# Side-chain replacements in a minibinder against a phasin domain-containing protein

The target is a bacterial phasin domain-containing protein, or possibly one domain of it.

Target sequence: MLQLEMIKQMIEFNRTAFDNTFKAMSMVQDQTEEMLLAYMEKAPWMPSEGKKVLKEWLDKCKKARDEYKKIVNDGFKKMEDIFSKSEKEAKKSAEAKSK

Its binding site is long and almost entirely helical, with one short loop. Aliphatic, aromatic and methionine side chains are interspersed with polar and charged ones. The binder is a 78-residue minibinder with two helices.

Starting binder sequence: DKVKEELKEFIKEYREKVEKLEDKIRRQMKKLGRELERHGDGDHAEVVFFLQRFKFRPYRRMFARLRRQLRFLESALS

Folding the sequences together gives this model.
């Protein structure tokens, strides 16, 4: 019981830490992408086709970032659902015994 | 007991899914680097690739942190 409560708190702490870290990373990445795109617009050595290919890969990286966020958040939600289900069963059992 | 068993099973599957996505991200960043080199001209391609590397470093930190946390949870459930 104490071990499960500690694990629950670890899960909640890790979810909050992930959300904060991911938000900070996304802000840095968005700023870096803006700088890179502006640099590419001023790059006379890079042909238009090269700029197009690089923009496509930048978009692919951004989509992978969004997929990663979803996968991680879904994992934390599942862990929380496991505990919520267990709490409902414990409450139901406790109410039955008190009668 | 049921909570510990259900968490163990989920964490195993979740770790595998995360590792596959991390490998996908590594491959995409490697490919972007090659495209920069292919379309660049020496020092210009390296500068653009360097700026892109700022996007990758935070991923590595998050991957390492999540992996350590999942290992710690598995140990606590043993």

All structures and binding outcomes here are computed predictions, and none comes from an experiment. Each step alters the template, meaning the best design so far, which is initially the starting binder.

## Step 1: H44R/V48I

What does H44R/V48I, in binder helix 2, do to binding?

Prediction: It is predicted to weaken binding, and the template stays. Binder His44 hydrogen-bonds to and packs against target Trp45 in the loop, while binder Val48 touches target Tyr39. The variant cannot be placed reliably. The longer or bulkier side chains may fit poorly, but their effects cannot be separated.

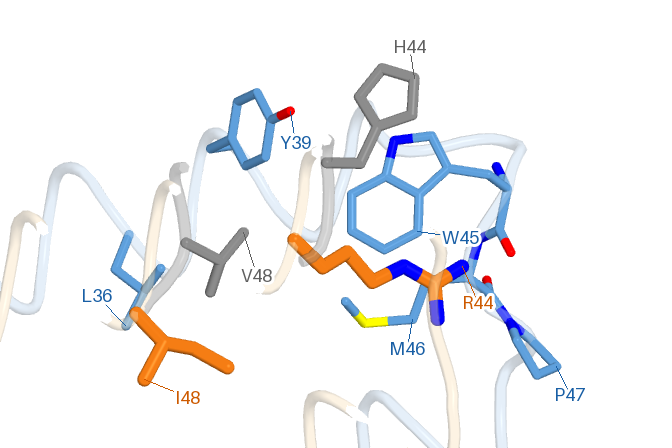
H44R/V48I laid onto the template's pose near target Tyr39 and Trp45, with old side chains gray, new ones orange and target residues blue. In every panel, a dashed line is a polar contact in that particular model; the text goes by what most predictions agree on, which may be fewer bonds.

## Step 2: E6R/F10Y/E35N

How does E6R/F10Y/E35N, all in helix 1, fare?

Prediction: The combination is predicted to be harmful and is dropped. Binder Glu6 touches target Ile82, binder Phe10 lies against target Gly75, Lys78 and Met79, and binder Glu35 meets target Val53. No dependable pose emerges. Burying a tyrosine hydroxyl or bringing positive charge toward target Lys78 could be costly.

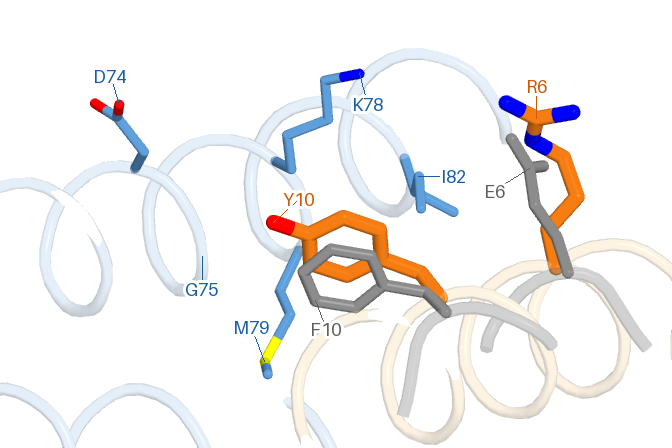
E6R/F10Y beside target Gly75, Lys78, Met79 and Ile82.

## Step 3: E22L/L77I

What follows from E22L/L77I, one replacement in each helix?

Prediction: The pair is predicted to weaken binding and is not kept. Binder Glu22 only grazes target Tyr68, and binder Leu77 rests on target Ile7. The variant's placement is uncertain, so the contacts leave the loss unexplained.

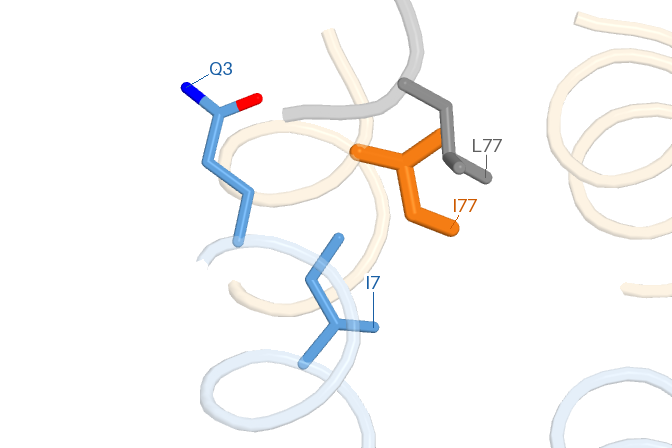
L77I beside target Gln3 and Ile7.

## Step 4: K2R/Q69F

Does K2R/Q69F, near opposite ends of the binder chain, help or harm?

Prediction: It is predicted to strengthen binding and becomes the template. Binder position 2 has no steady target contact with either side chain. Binder Gln69 hydrogen-bonds to target Asn14, whereas Phe69 packs against target Met10, Ile11, Asn14 and Phe76. Covering this largely nonpolar patch plausibly outweighs the lost hydrogen bond, though neither replacement is tested alone.

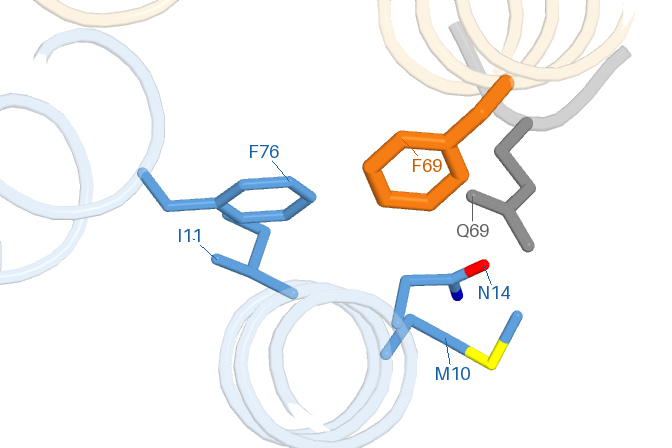
Q69F among target Met10, Ile11, Asn14 and Phe76.

## Step 5: F69W/L77F

What happens when F69W/L77F enlarges two side chains on helix 2?

Prediction: This is predicted to weaken binding greatly, so the template stands. Binder Phe69 occupies the patch around target Ile11 and Phe76, and binder Leu77 touches target Ile7. The variant finds no convincing pose, perhaps because one or both new rings exceed the available room.

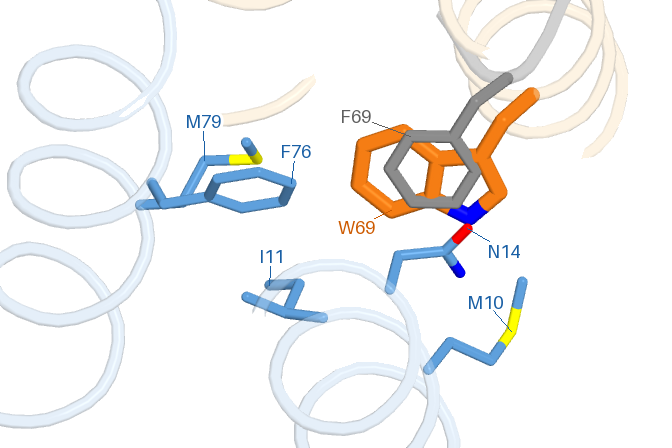
F69W with target Met10, Ile11, Asn14, Phe76 and Met79.

## Step 6: H39L/D43G

How does binding respond to H39L/D43G, flanking the turn between the binder's helices?

Prediction: The pair is predicted to be harmful and is set aside. Binder His39 touches target Val53, while Leu39 meets the charged target Glu49 instead. Binder Gly43 loses most of the packing that Asp43 has with target Trp45. Glycine may also loosen the start of helix 2.

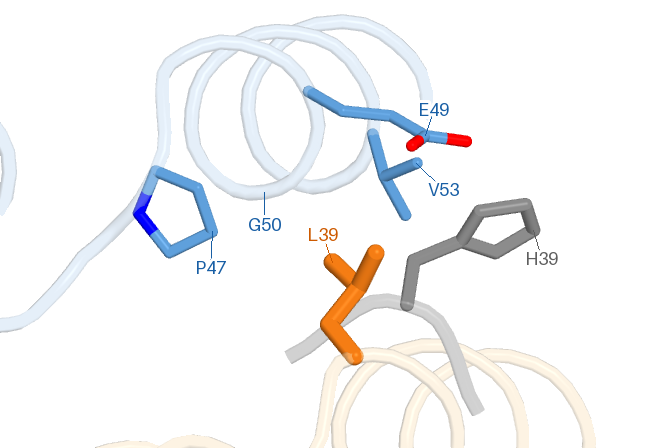
H39L near target Pro47, Glu49, Gly50 and Val53.

## Step 7: F10D/F50H/M62S

What is the effect of F10D/F50H/M62S, which makes three positions more polar?

Prediction: It is predicted to be very harmful and is dropped. Binder Phe10 covers target Gly75, Lys78 and Met79; binder Phe50 meets target Thr32 and Leu36; and binder Met62 meets target Phe22, Met25 and Tyr68. The variant has no reliable placement. Lost hydrophobic packing is a likely cause, but this step cannot say where.

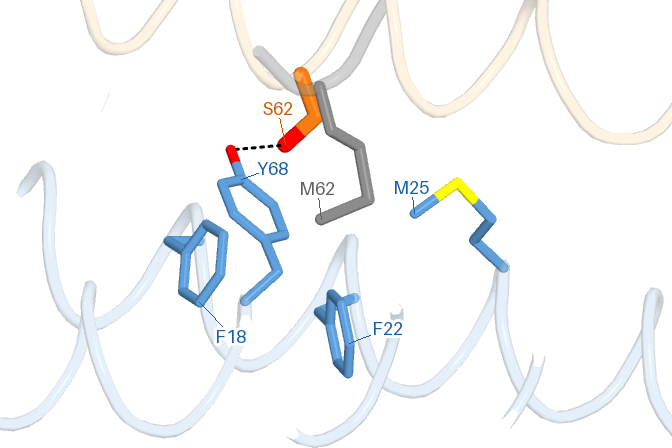
M62S with target Phe18, Phe22, Met25 and Tyr68.

## Step 8: F10L/D43E

What comes of F10L/D43E, which preserves the charge at both positions?

Prediction: It is predicted to weaken binding sharply, leaving the template unchanged. Binder Leu10 still reaches target Lys78 and Met79 but loses Gly75, while binder Glu43 touches target Trp45 as Asp43 does. Binder Tyr14 also loses a hydrogen bond to the backbone of target Ile71. Glycine leaves a shallow hollow on a helix, which a ring may cover better than leucine, although D43E could share the blame.

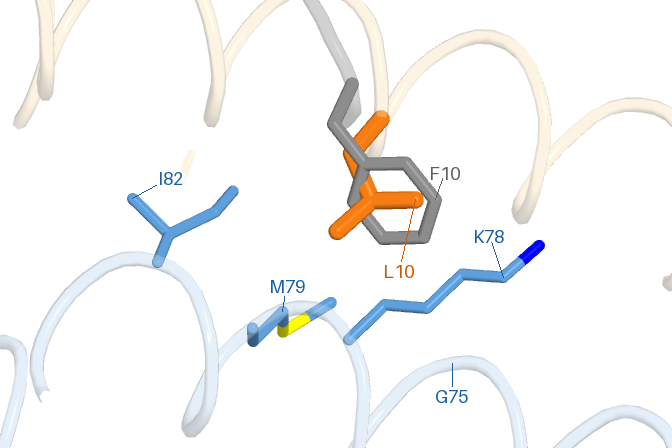
F10L against target Gly75, Lys78, Met79 and Ile82.

## Step 9: L36I/K55I/Y59L

How does L36I/K55I/Y59L, spread over both helices, compare with the template?

Prediction: It is predicted to be helpful, and all three replacements carry forward. Binder Ile36 keeps contact with target Val53. Binder Ile55 gives up the lysine's salt bridge to target Glu33 and packs on target Gln29, Thr32 and Cys61. Binder Leu59 trades the tyrosine's hydrogen bonds to the backbone of target Cys61 and Arg65 for packing on target Met25. Compact nonpolar side chains may suit this region, but the credit belongs to the set.

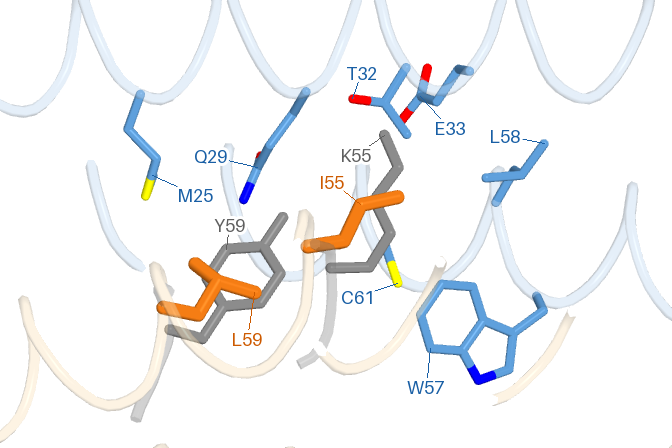
K55I/Y59L among target Met25, Gln29, Thr32, Glu33 and Cys61.

## Step 10: I11Y/F54V

What does I11Y/F54V do by adding a ring to helix 1 and removing one from helix 2?

Prediction: It is predicted to be strongly harmful and is not kept. Binder Ile11 packs against target Met79, whereas Tyr11 finds no lasting partner. Binder Val54 retains contact with target Thr32 and adds a backbone hydrogen bond to target Gln29. Binder Tyr14 loses its hydrogen bond, suggesting a disturbance along helix 1, though neither replacement is isolated.

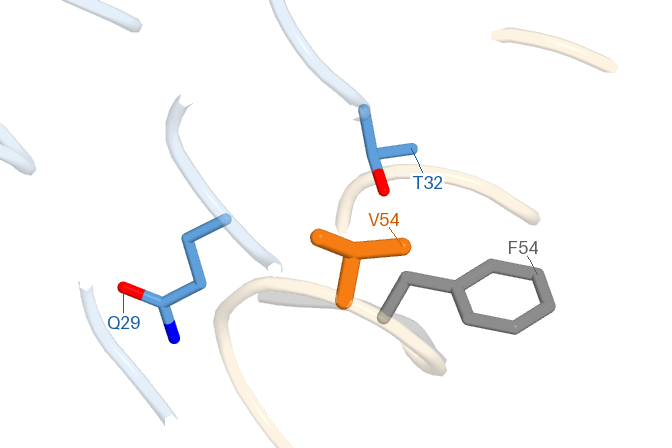
F54V beside target Gln29 and Thr32.

## Step 11: I25N/A76H

Does I25N/A76H, placing a polar residue in each helix, help or harm?

Prediction: The pair is predicted to weaken binding, and the template stays. Binder Ile25 rests on target Ala64, which Asn25 hardly reaches. Binder His76 keeps the backbone hydrogen bond to target Gln3 but loses the alanine's packing on target Ile7. Either loss of nonpolar contact could contribute.

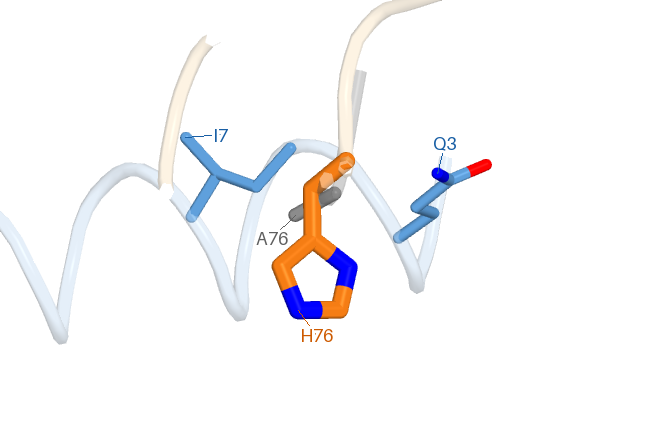
A76H near target Gln3 and Ile7.

## Step 12: Y14M/L32V/M62D

How does Y14M/L32V/M62D, which alters both helices, fare?

Prediction: It is predicted to weaken binding substantially and is dropped. Binder Met14 touches target Val72 and Gly75 but lacks the tyrosine's hydrogen bond to target Ile71. Binder Val32 keeps target Trp57 and loses Lys60. Binder Asp62 hydrogen-bonds to target Tyr68 but gives up target Phe18, Thr21 and Phe22. Reduced packing and a charge in nonpolar surroundings are both plausible costs.

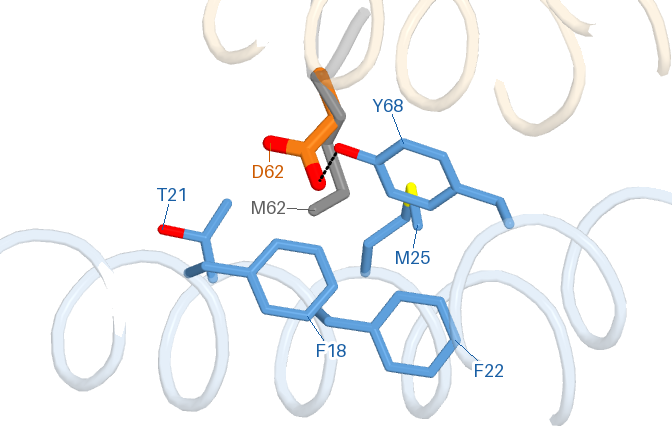
M62D among target Phe18, Thr21, Phe22, Met25 and Tyr68.

## Step 13: Y14Q

What does Y14Q, in helix 1, do alone?

Prediction: It is predicted to be very harmful, so Tyr14 stays. This binder tyrosine lies on target Ile71 and Gly75 and hydrogen-bonds to the Ile71 backbone. With glutamine, the complex cannot be modelled confidently. Glutamine can also donate hydrogen bonds, so the ring's shape and reach probably matter.

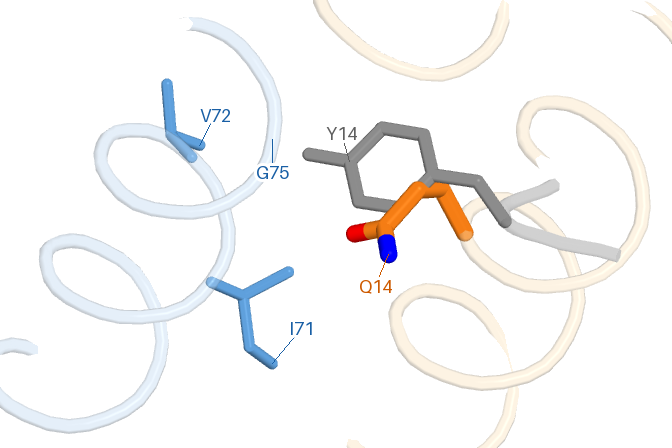
Y14Q beside target Ile71, Val72 and Gly75.

## Step 14: E35R

What follows when E35R reverses a charge late in helix 1?

Prediction: The replacement is predicted to strengthen binding and joins the template. Binder Glu35 has no persistent target contact, whereas Arg35 packs on target Val53 and forms a salt bridge with target Glu56. Arginine seems to suit both neighbors, offering a hydrocarbon stem to one and a positive tip to the other.

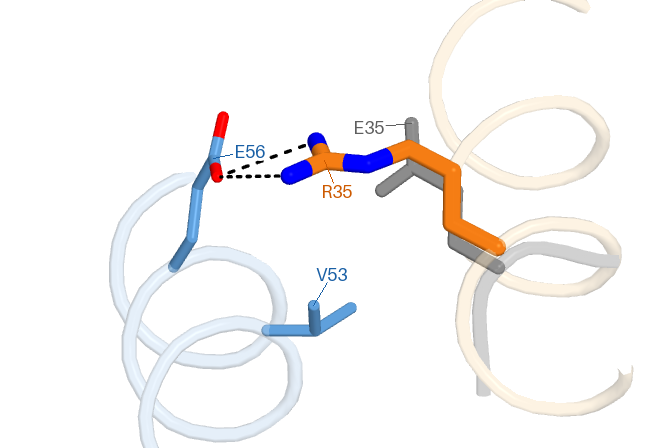
E35R with target Val53 and Glu56.

## Step 15: Y14W/L21H/I36L

How does binding respond to Y14W/L21H/I36L along helix 1?

Prediction: The set is predicted to be harmful and is not kept. Binder Trp14 preserves the hydrogen bond to target Ile71 and reaches target Phe76 and Met79, and binder His21 adds a hydrogen bond to the backbone of target Ala64. However, binder Ile36 packs on target Val53, Leu54 and Trp57, while Leu36 only brushes Val53. The salt bridge from binder Lys24 to target Glu67 also disappears. These losses may outweigh the gains.

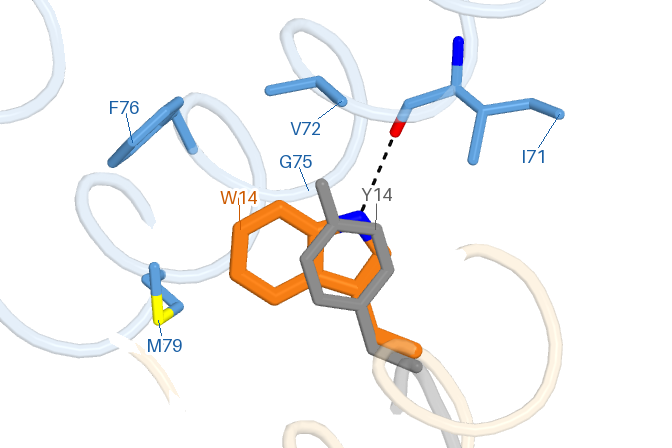
Y14W among target Ile71, Val72, Gly75, Phe76 and Met79.

## Step 16: M62S

What does M62S, in helix 2, do alone?

Prediction: It is predicted to be harmless, leaving binding about the same, and the template keeps Met62. Binder Ser62 loses target Thr21, Phe22 and Met25 but stays against target Tyr68 and adds a hydrogen bond to it, which may compensate. This points toward F10D or F50H as the trouble in step 7, although that template differs.

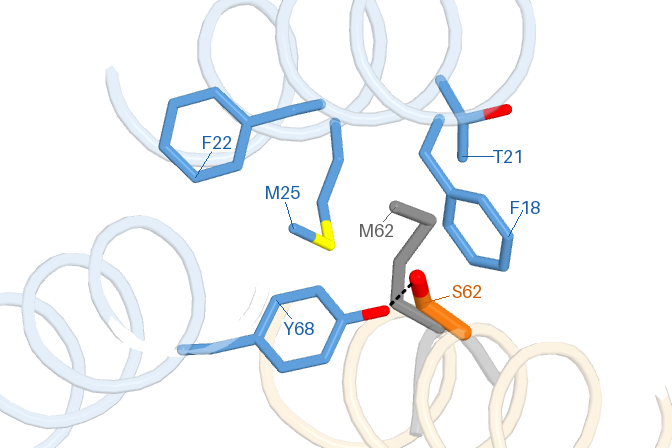
M62S beside target Thr21, Phe22, Met25 and Tyr68.

## Step 17: F50M/F56Y

What comes of F50M/F56Y, which replaces two phenylalanines in helix 2?

Prediction: The pair is predicted to be helpful and becomes the template. Binder Phe50 only skims target Thr32 and Leu36, whereas Met50 packs on Leu36, perhaps because its flexible chain adapts better. Binder position 56 goes from no steady contact to grazing target Cys61. These small changes explain the gain only partly and single out neither replacement.

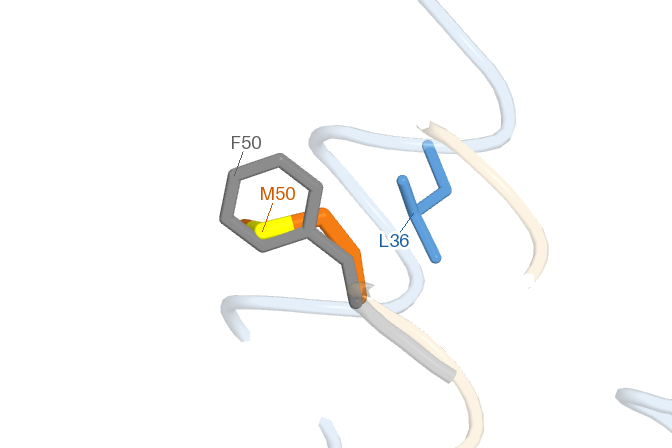
F50M beside target Leu36.

## Step 18: I55A

What happens when I55A shortens a side chain in helix 2?

Prediction: It is predicted to weaken binding, so Ile55 stays. Binder Ala55 retains the backbone hydrogen bond to target Gln29 and contact with target Cys61, but loses packing on target Gln29, Thr32 and Glu33. Isoleucine's bulk therefore appears useful here.

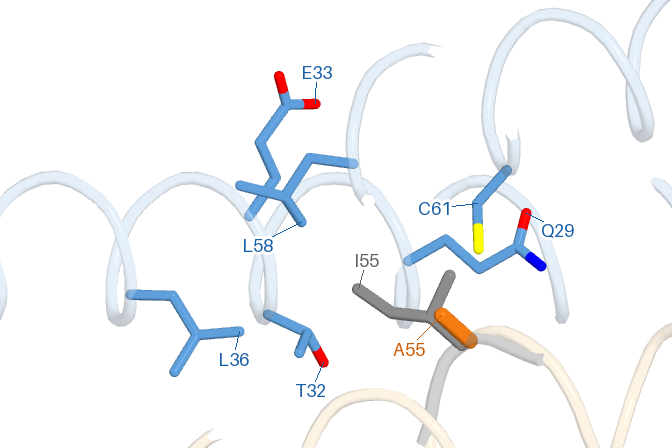
I55A among target Gln29, Thr32, Glu33 and Cys61.

## The final design

The best design is the template from step 17, carrying K2R/E35R/L36I/F50M/K55I/F56Y/Y59L/Q69F. It is predicted to bind far better than the starting binder, and its interface is modelled with confidence.

Final binder sequence: DRVKEELKEFIKEYREKVEKLEDKIRRQMKKLGRRIERHGDGDHAEVVFMLQRFIYRPLRRMFARLRRFLRFLESALS

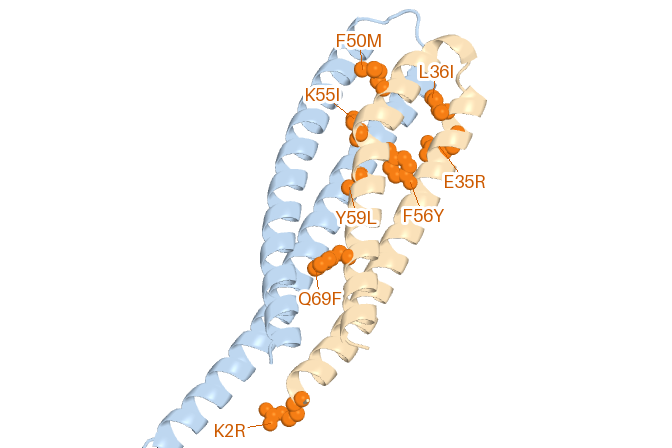
The whole final complex, with the target pale blue, the binder pale orange and side chains that differ from the start as orange spheres.

## What this target wants from a binder

On binder helix 1, the predictions favor aromatic residues around target Gly75: Tyr14, which also hydrogen-bonds to the target backbone, and Phe10, with aliphatic Ile11 nearby on target Met79. Further along, they favor positive Arg35 opposite target Glu56 and branched Ile36 against target Val53, Leu54 and Trp57.

On binder helix 2, they favor well-fitted nonpolar side chains: Met50 on target Leu36, Ile55 between target Gln29 and Cys61, Leu59 near target Tyr68, and Phe69 on target Ile11 and Phe76. Binder position 62 accepts methionine or serine, so a side chain with broad contacts is not necessarily essential.

The evidence is clearest at binder positions 14, 35 and 55, where single replacements argue against glutamine, glutamate and alanine, respectively. Combined replacements suggest, less certainly, avoiding loss of the ring at binder position 10, larger rings at 11 or 69, polar residues at 25 or 76, and the changes tried around the binder's turn.